Designing a minibinder against a Linnemannia peptidase M13 domain

This site posed the problem of covering a long, largely helical surface whose chemistry changes along its length. Aromatic and aliphatic side chains share it with acidic and basic groups, so a binder has to bury nonpolar surface without stranding charges. The target was a peptidase M13 C-terminal domain-containing protein from Linnemannia, possibly a single domain of it, and the binder was a 93-residue miniprotein. All structures and binding outcomes here were predicted by computer, and none was measured.

Target sequence: MNWWTNATSQAFEDKTKCFVDQYNKYTIKGPKNENVNVNGEMTLPENLADNAGIKMAFRSWQSRFQSDPKGNKVANFKLPGLDKYTPEQLFFISYGRLWCTKMTPESLVDLVNHNNHSPPQWRINGAAQNSPDFAKAFKCKASAPMNPNKKCEVW

Starting binder sequence: DEAEELLEELYRTLEYVKEFLNSGDPDGEEMNEELIEVGQLAAKFMVYLWLKDMDAAEEALEELEELVERIERRRRRRRDDDDDDDDRRRRRR

The binder's second helix made most of the initial contacts, running from the target's R97 and F91, past A49 and A52, to P45 and F12. Each step made a few substitutions in the working design, the best so far, and was compared with it.

The first step, E8S/Y11E/Y48E, was predicted to weaken binding greatly. Binder positions 8 and 11, in the first helix, had no stable target contact before or after. Y48, in the second helix, had rested against the target's P45 and hydrogen-bonded to its E46, whereas glutamate only grazed P45. Trading a ring for a negative charge beside an acidic residue was the likeliest cause, and the starting design was kept.

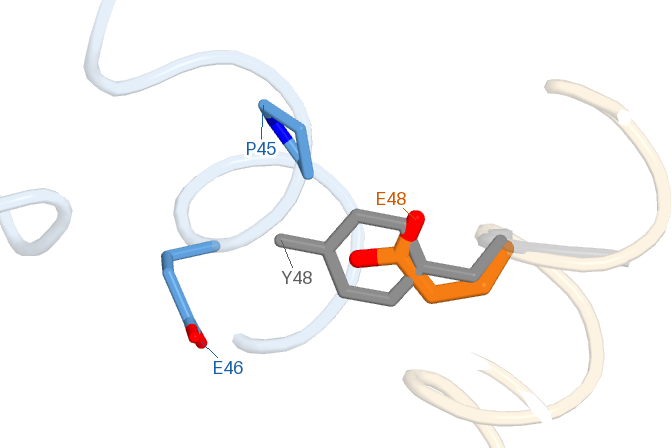
Y48E beside the target's P45 and E46, with the old side chain gray, the new one orange and target residues blue. The close-ups each come from a single predicted structure, whose polar contacts are dashed; a bond that most other predictions lack is treated as absent in the text.

E4K/L51Q was expected to reduce affinity and was set aside. The charge reversal at binder position 4 involved no lasting contact with the target. L51 had lain against the target's P45, which glutamine hardly reached, suggesting that this end of the interface preferred a nonpolar side chain.

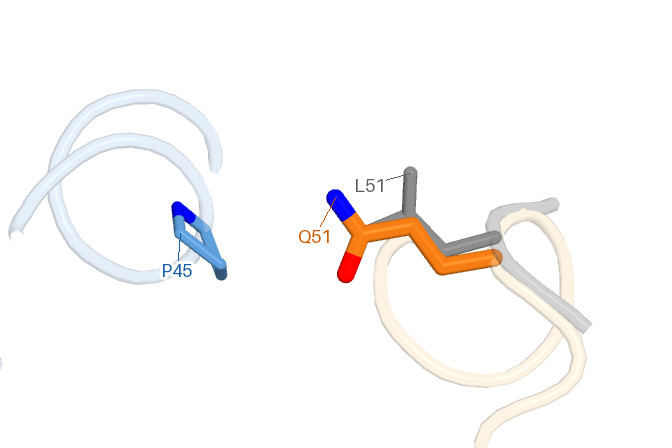
L51Q next to the target's P45.

With E37I/A43H, the modelled interface deteriorated sharply. Isoleucine at binder position 37 kept the glutamate's contact with the target's L98. A43 had sat against the target's A49 and A52, and histidine reached further, to G53, M56 and W155. Meanwhile, binder N22 lost its hydrogen bond to the target's R64, and binder I36 lost contact with S94. A bulky ring at such a close approach may have displaced the helix. Neither substitution was kept.

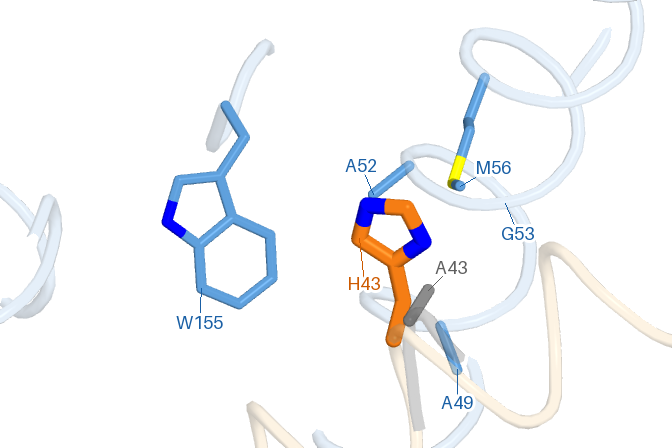
A43H among the target's A49, A52, G53, M56 and W155.

A43I/L49F brought a large predicted loss and was discarded. Binder A43 had faced the target's A49 and A52, and binder L49 its W4, but the variant could not be placed reliably, so its contacts were unknown. Crowding at position 43 was plausible, although the phenylalanine could also have contributed.

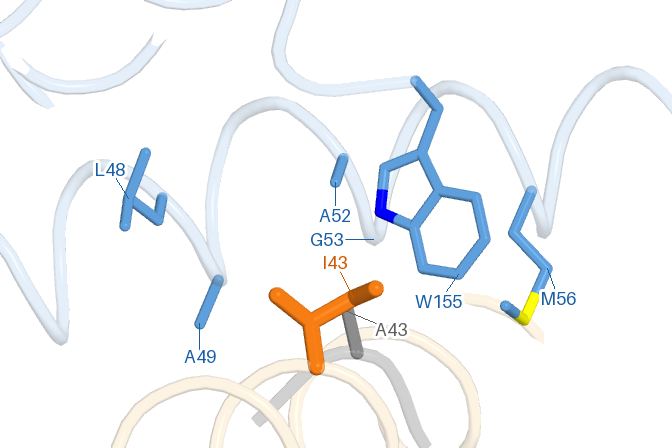
A43I with the target's L48, A49, A52, G53, M56 and W155.

Q40R/W50A was predicted to strengthen binding and became the working design. Binder Q40 had touched the target's W99. Arginine kept that contact and added a salt bridge to E46, despite lying near the target's positively charged R123. At binder position 50, alanine gave up the tryptophan's contact with the target's T8 but still met F12. Binder E33 also gained contact with L98, while binder K44 no longer packed against E46. The new charge pair, relief of crowding at position 50, or both could explain the gain.

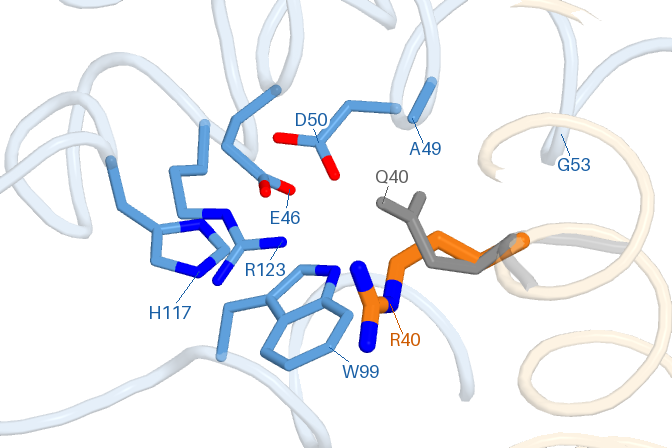
Q40R among the target's E46, D50, W99 and R123.

E29D/E33Q left predicted affinity essentially unchanged and was not adopted. The shorter aspartate at binder position 29 preserved the contact with the target's F77, the hydrogen bond to S94 and the salt bridge to R97. Glutamine at 33 lay against the target's L98, as glutamate had. Both conservative changes apparently did the same jobs as before.

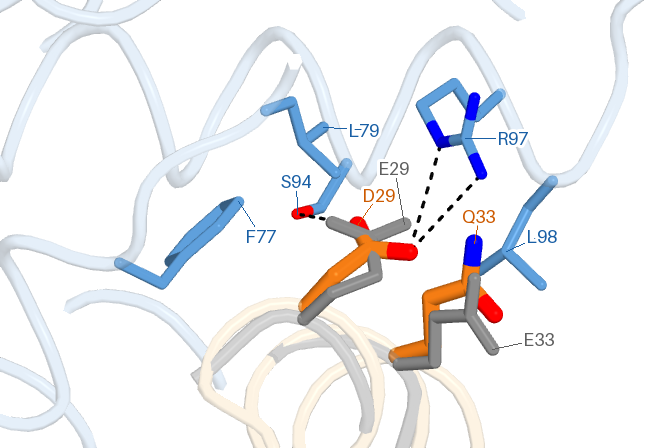
E29D and E33Q near the target's F77, S94, R97 and L98.

G28F/I36V/A43I was expected to reduce affinity severely. Binder G28 had skimmed the target's V74 and F77, whereas phenylalanine met W61 and L90. Valine at 36 retained the target's F91, Y95 and L98 but lost S94, and isoleucine at 43 added G53 and W155. Although binder R40 gained a salt bridge to D50, binder E29 and N32 both lost their hydrogen bonds to S94. The added bulk may have shifted the helix off that serine, and the set was dropped.

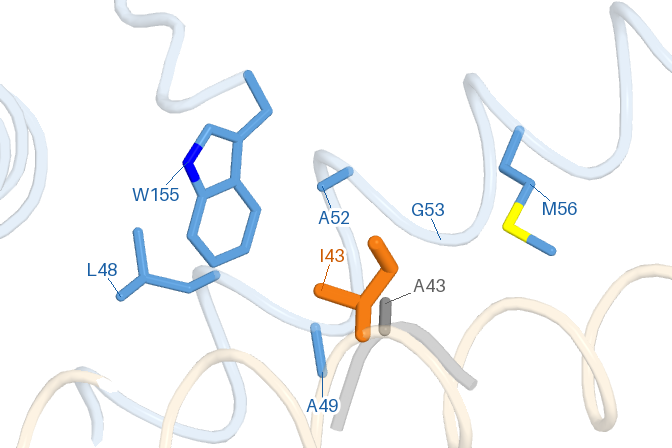
A43I against the target's A49, A52, G53 and W155.

A3N/A42V/Y48Q gave a predicted loss and was not retained. Asparagine at binder position 3 lost the alanine's contact with the target's W4, while valine at 42 pressed more fully against M56. Glutamine at 48 scarcely touched the target's P45, echoing the earlier glutamate and suggesting that the tyrosine ring mattered beyond any question of charge. The hydrogen bonds from binder E29 and N32 to the target's S94 also disappeared, so the cause remained uncertain.

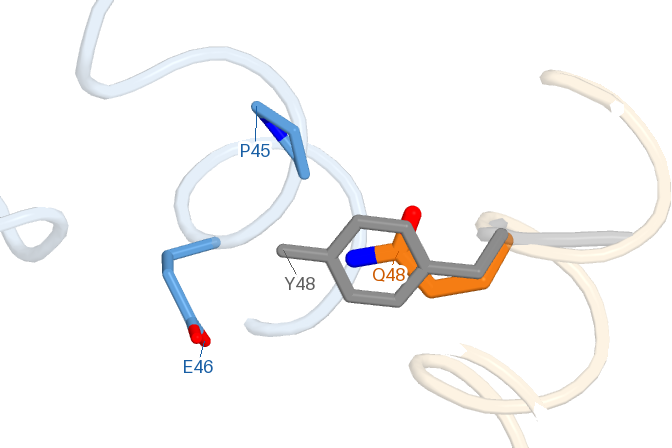
Y48Q beside the target's P45 and E46.

I36E/G39D was predicted to weaken binding drastically and was rejected. Binder I36 had nestled among the target's F91, S94, Y95 and L98, and G39 had passed lightly over G53 and M56. No dependable binding geometry emerged for the variant. Putting carboxylates against these largely nonpolar surfaces probably cost hydration without providing charged partners.

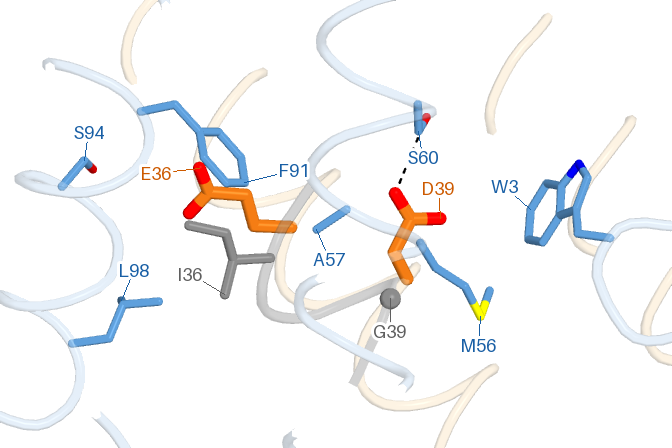
I36E and G39D with the target's M56, A57, F91, S94 and L98.

The modelled interface deteriorated with L7F/E29D, so the working design stood. Phenylalanine at binder position 7 touched the target's W3, where leucine had touched W4. Aspartate at 29 kept its bonds to the target's S94 and R97 but lost F77. Because E29D had been tolerated earlier, suspicion fell more on L7F, though the contacts offered no clear explanation.

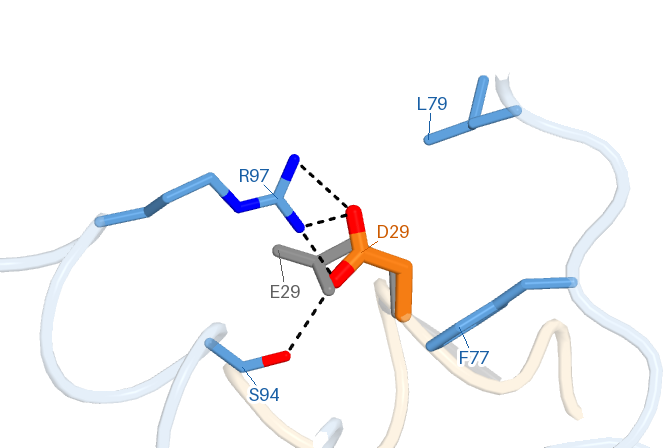
E29D near the target's F77, S94 and R97.

V47I/A50F produced a large predicted loss and was not carried forward. Isoleucine at binder position 47 added the target's F12 and V154 to the valine's P45, L48 and W155. Phenylalanine at 50 kept F12 and added W155. Further along the helix, binder E29 lost its hydrogen bond to the target's S94, and binder N32 its packing there. Enlarging both neighbors may have overfilled a snug region and levered the helix away.

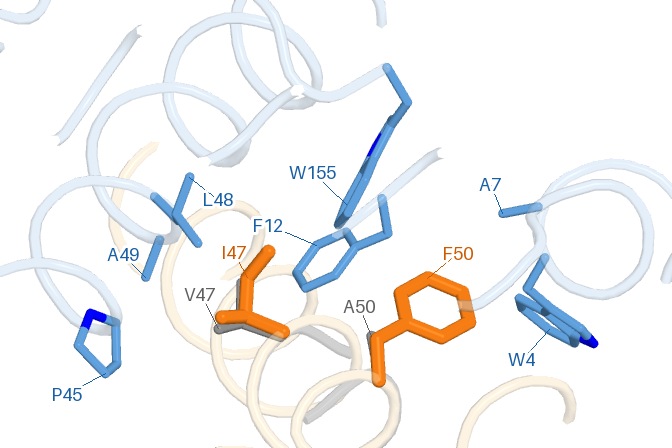
V47I and A50F among the target's F12, P45, L48 and W155.

E33Q/R40H/L51W was expected to enhance affinity, and all three substitutions entered the working design. Binder Q33 kept the target's L98 and now also lay against S94, hydrogen-bonding to its backbone. H40 exchanged the arginine's salt bridge and W99 contact for hydrogen bonds to the target's E46 and D50 and packing on A49, without the like-charge encounter with R123. W51 extended the leucine's contacts with the target's F12 and P45 to L44 and L48, and hydrogen-bonded to E13. These gains apparently outweighed losses elsewhere, including binder E29's hydrogen bond to S94 and binder V47's contact with P45. The broad indole suited this nonpolar patch, but its contribution was not isolated.

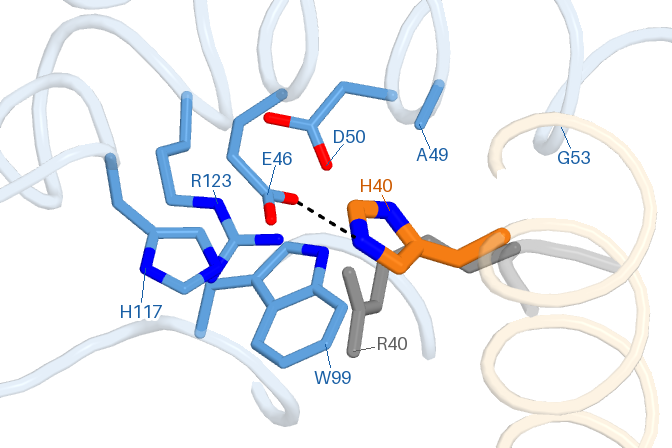
R40H among the target's E46, A49, D50, W99 and R123.

N22S/D27E made no appreciable difference to predicted binding and was left out. In this background, binder N22 only brushed the target's R64, as did serine. D27, in the binder's loop, had rested on the target's K78, while glutamate made glancing contact with A75 and K78. These peripheral positions seemed tolerant of similar polar residues.

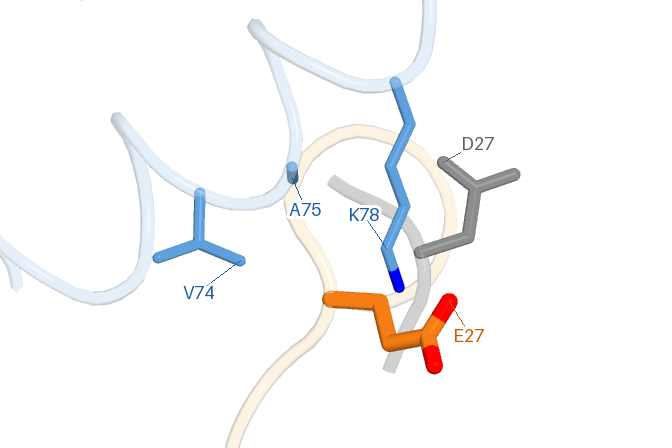
D27E near the target's V74, A75 and K78.

The modelled interface improved with K18L/M31F, which became the working design. Binder K18, in the first helix, had no persistent target contact, and leucine just reached S60. At position 31, phenylalanine replaced methionine against the target's R64, and binder D27 gained a hydrogen bond to the backbone of K78. An aromatic face can pair well with arginine, while leucine might have steadied the binder's own helices. The small contact changes did not settle which mattered.

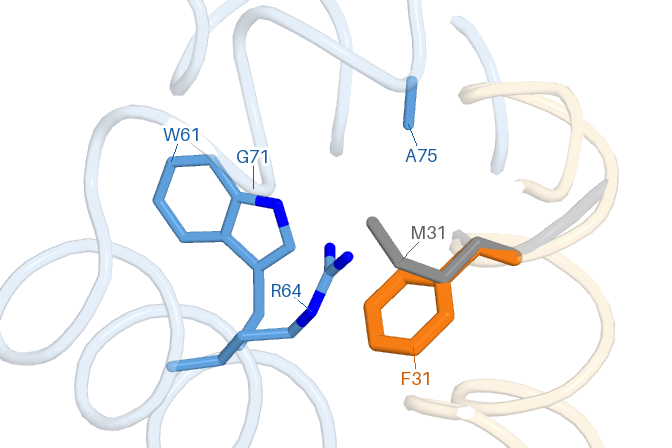
M31F beside the target's W61 and R64.

L7K/H40R was predicted to be neutral and was not taken up. Binder position 7 stayed marginal, grazing the target's W3 instead of W4. Arginine at 40 replaced the histidine's hydrogen bonds to the target's E46 and D50 with salt bridges and regained W99, but again approached R123. Attraction and repulsion may have roughly cancelled.

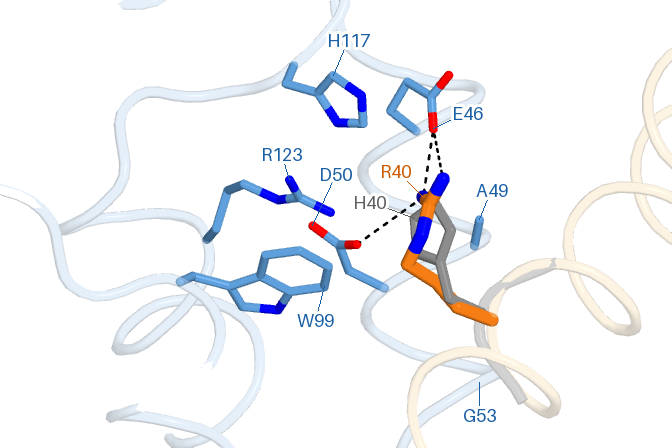
H40R among the target's E46, D50, W99 and R123.

L7F/L14A/M46G was expected to reduce affinity greatly and was discarded. Binder positions 7 and 14 lost their faint contacts with the target's W4. M46 had packed against the target's W4 and W155, whereas glycine barely reached W155. Binder A50 picked up W4, but binder D27 lost its hold on K78. Removing the methionine probably left the tryptophans poorly covered, and glycine may also have destabilized the helix.

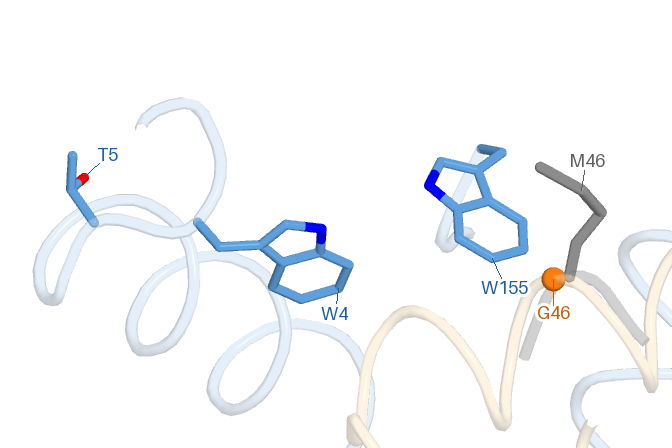
M46G with the target's W4, T5 and W155.

With E29D/H40R, the modelled interface held level, and the working design was retained. Aspartate at binder position 29 kept the target's F77 and the salt bridge to R97, and hydrogen-bonded to S94. Arginine at 40 again paired with the target's E46 and D50 while lying near R123. Arginine and histidine thus appeared comparable here, which suggested that the earlier gain from E33Q/R40H/L51W owed more to its other substitutions.

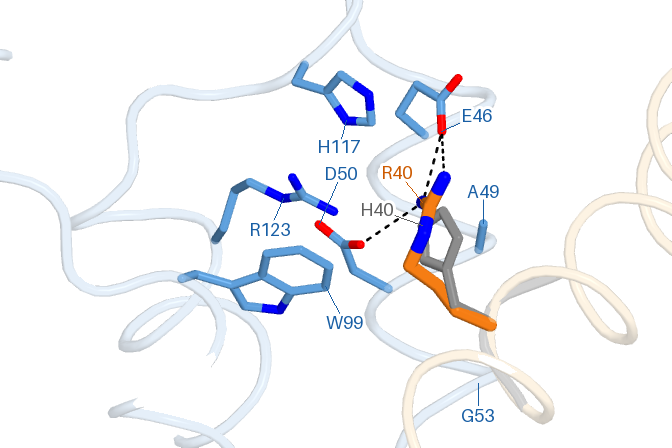
H40R with the target's E46, A49, D50, W99 and R123.

The best design overall carried K18L/M31F/E33Q/Q40H/W50A/L51W relative to the start. It was predicted to bind far more strongly, with a confidently modelled interface.

Final binder sequence: DEAEELLEELYRTLEYVLEFLNSGDPDGEEFNQELIEVGHLAAKFMVYLAWKDMDAAEEALEELEELVERIERRRRRRRDDDDDDDDRRRRRR

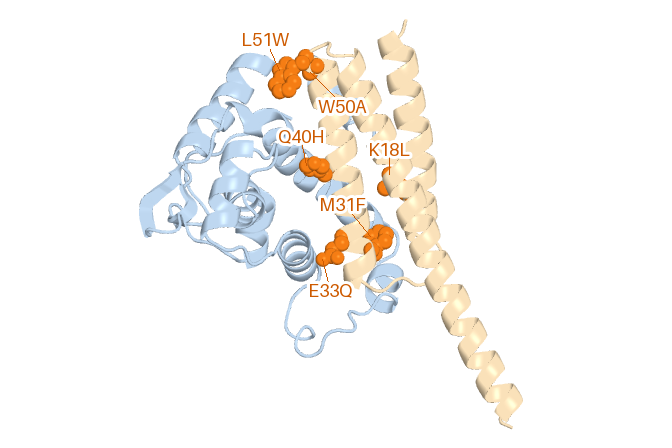
The final complex, with the target pale blue, the binder pale orange and side chains that differ from the start as orange spheres.

The predictions favored a second helix that matched the target's chemistry section by section, though substitutions were always grouped and individual preferences remained inferences. Its nonpolar contacts came from binder I36 against the target's F91, Y95 and L98, M46 against W4 and W155, V47 against L48 and W155, and Y48 against P45. A large aromatic at binder position 51 suited the target's F12, L44, P45 and L48, and phenylalanine at 31 suited R64. For polar contacts, the models favored histidine or arginine at 40 facing the target's E46 and D50, an acid at 29 facing R97, and amides at 32 and 33 near S94. Alanine was favored at binder position 43, and at 50 beside the target's F12. The changes to avoid were those that accompanied predicted losses: extra bulk at 43 or at 47 and 50 together, acids at 36 and 39, glycine at 46, phenylalanine at 7, and flexible polar side chains at 48 or 51.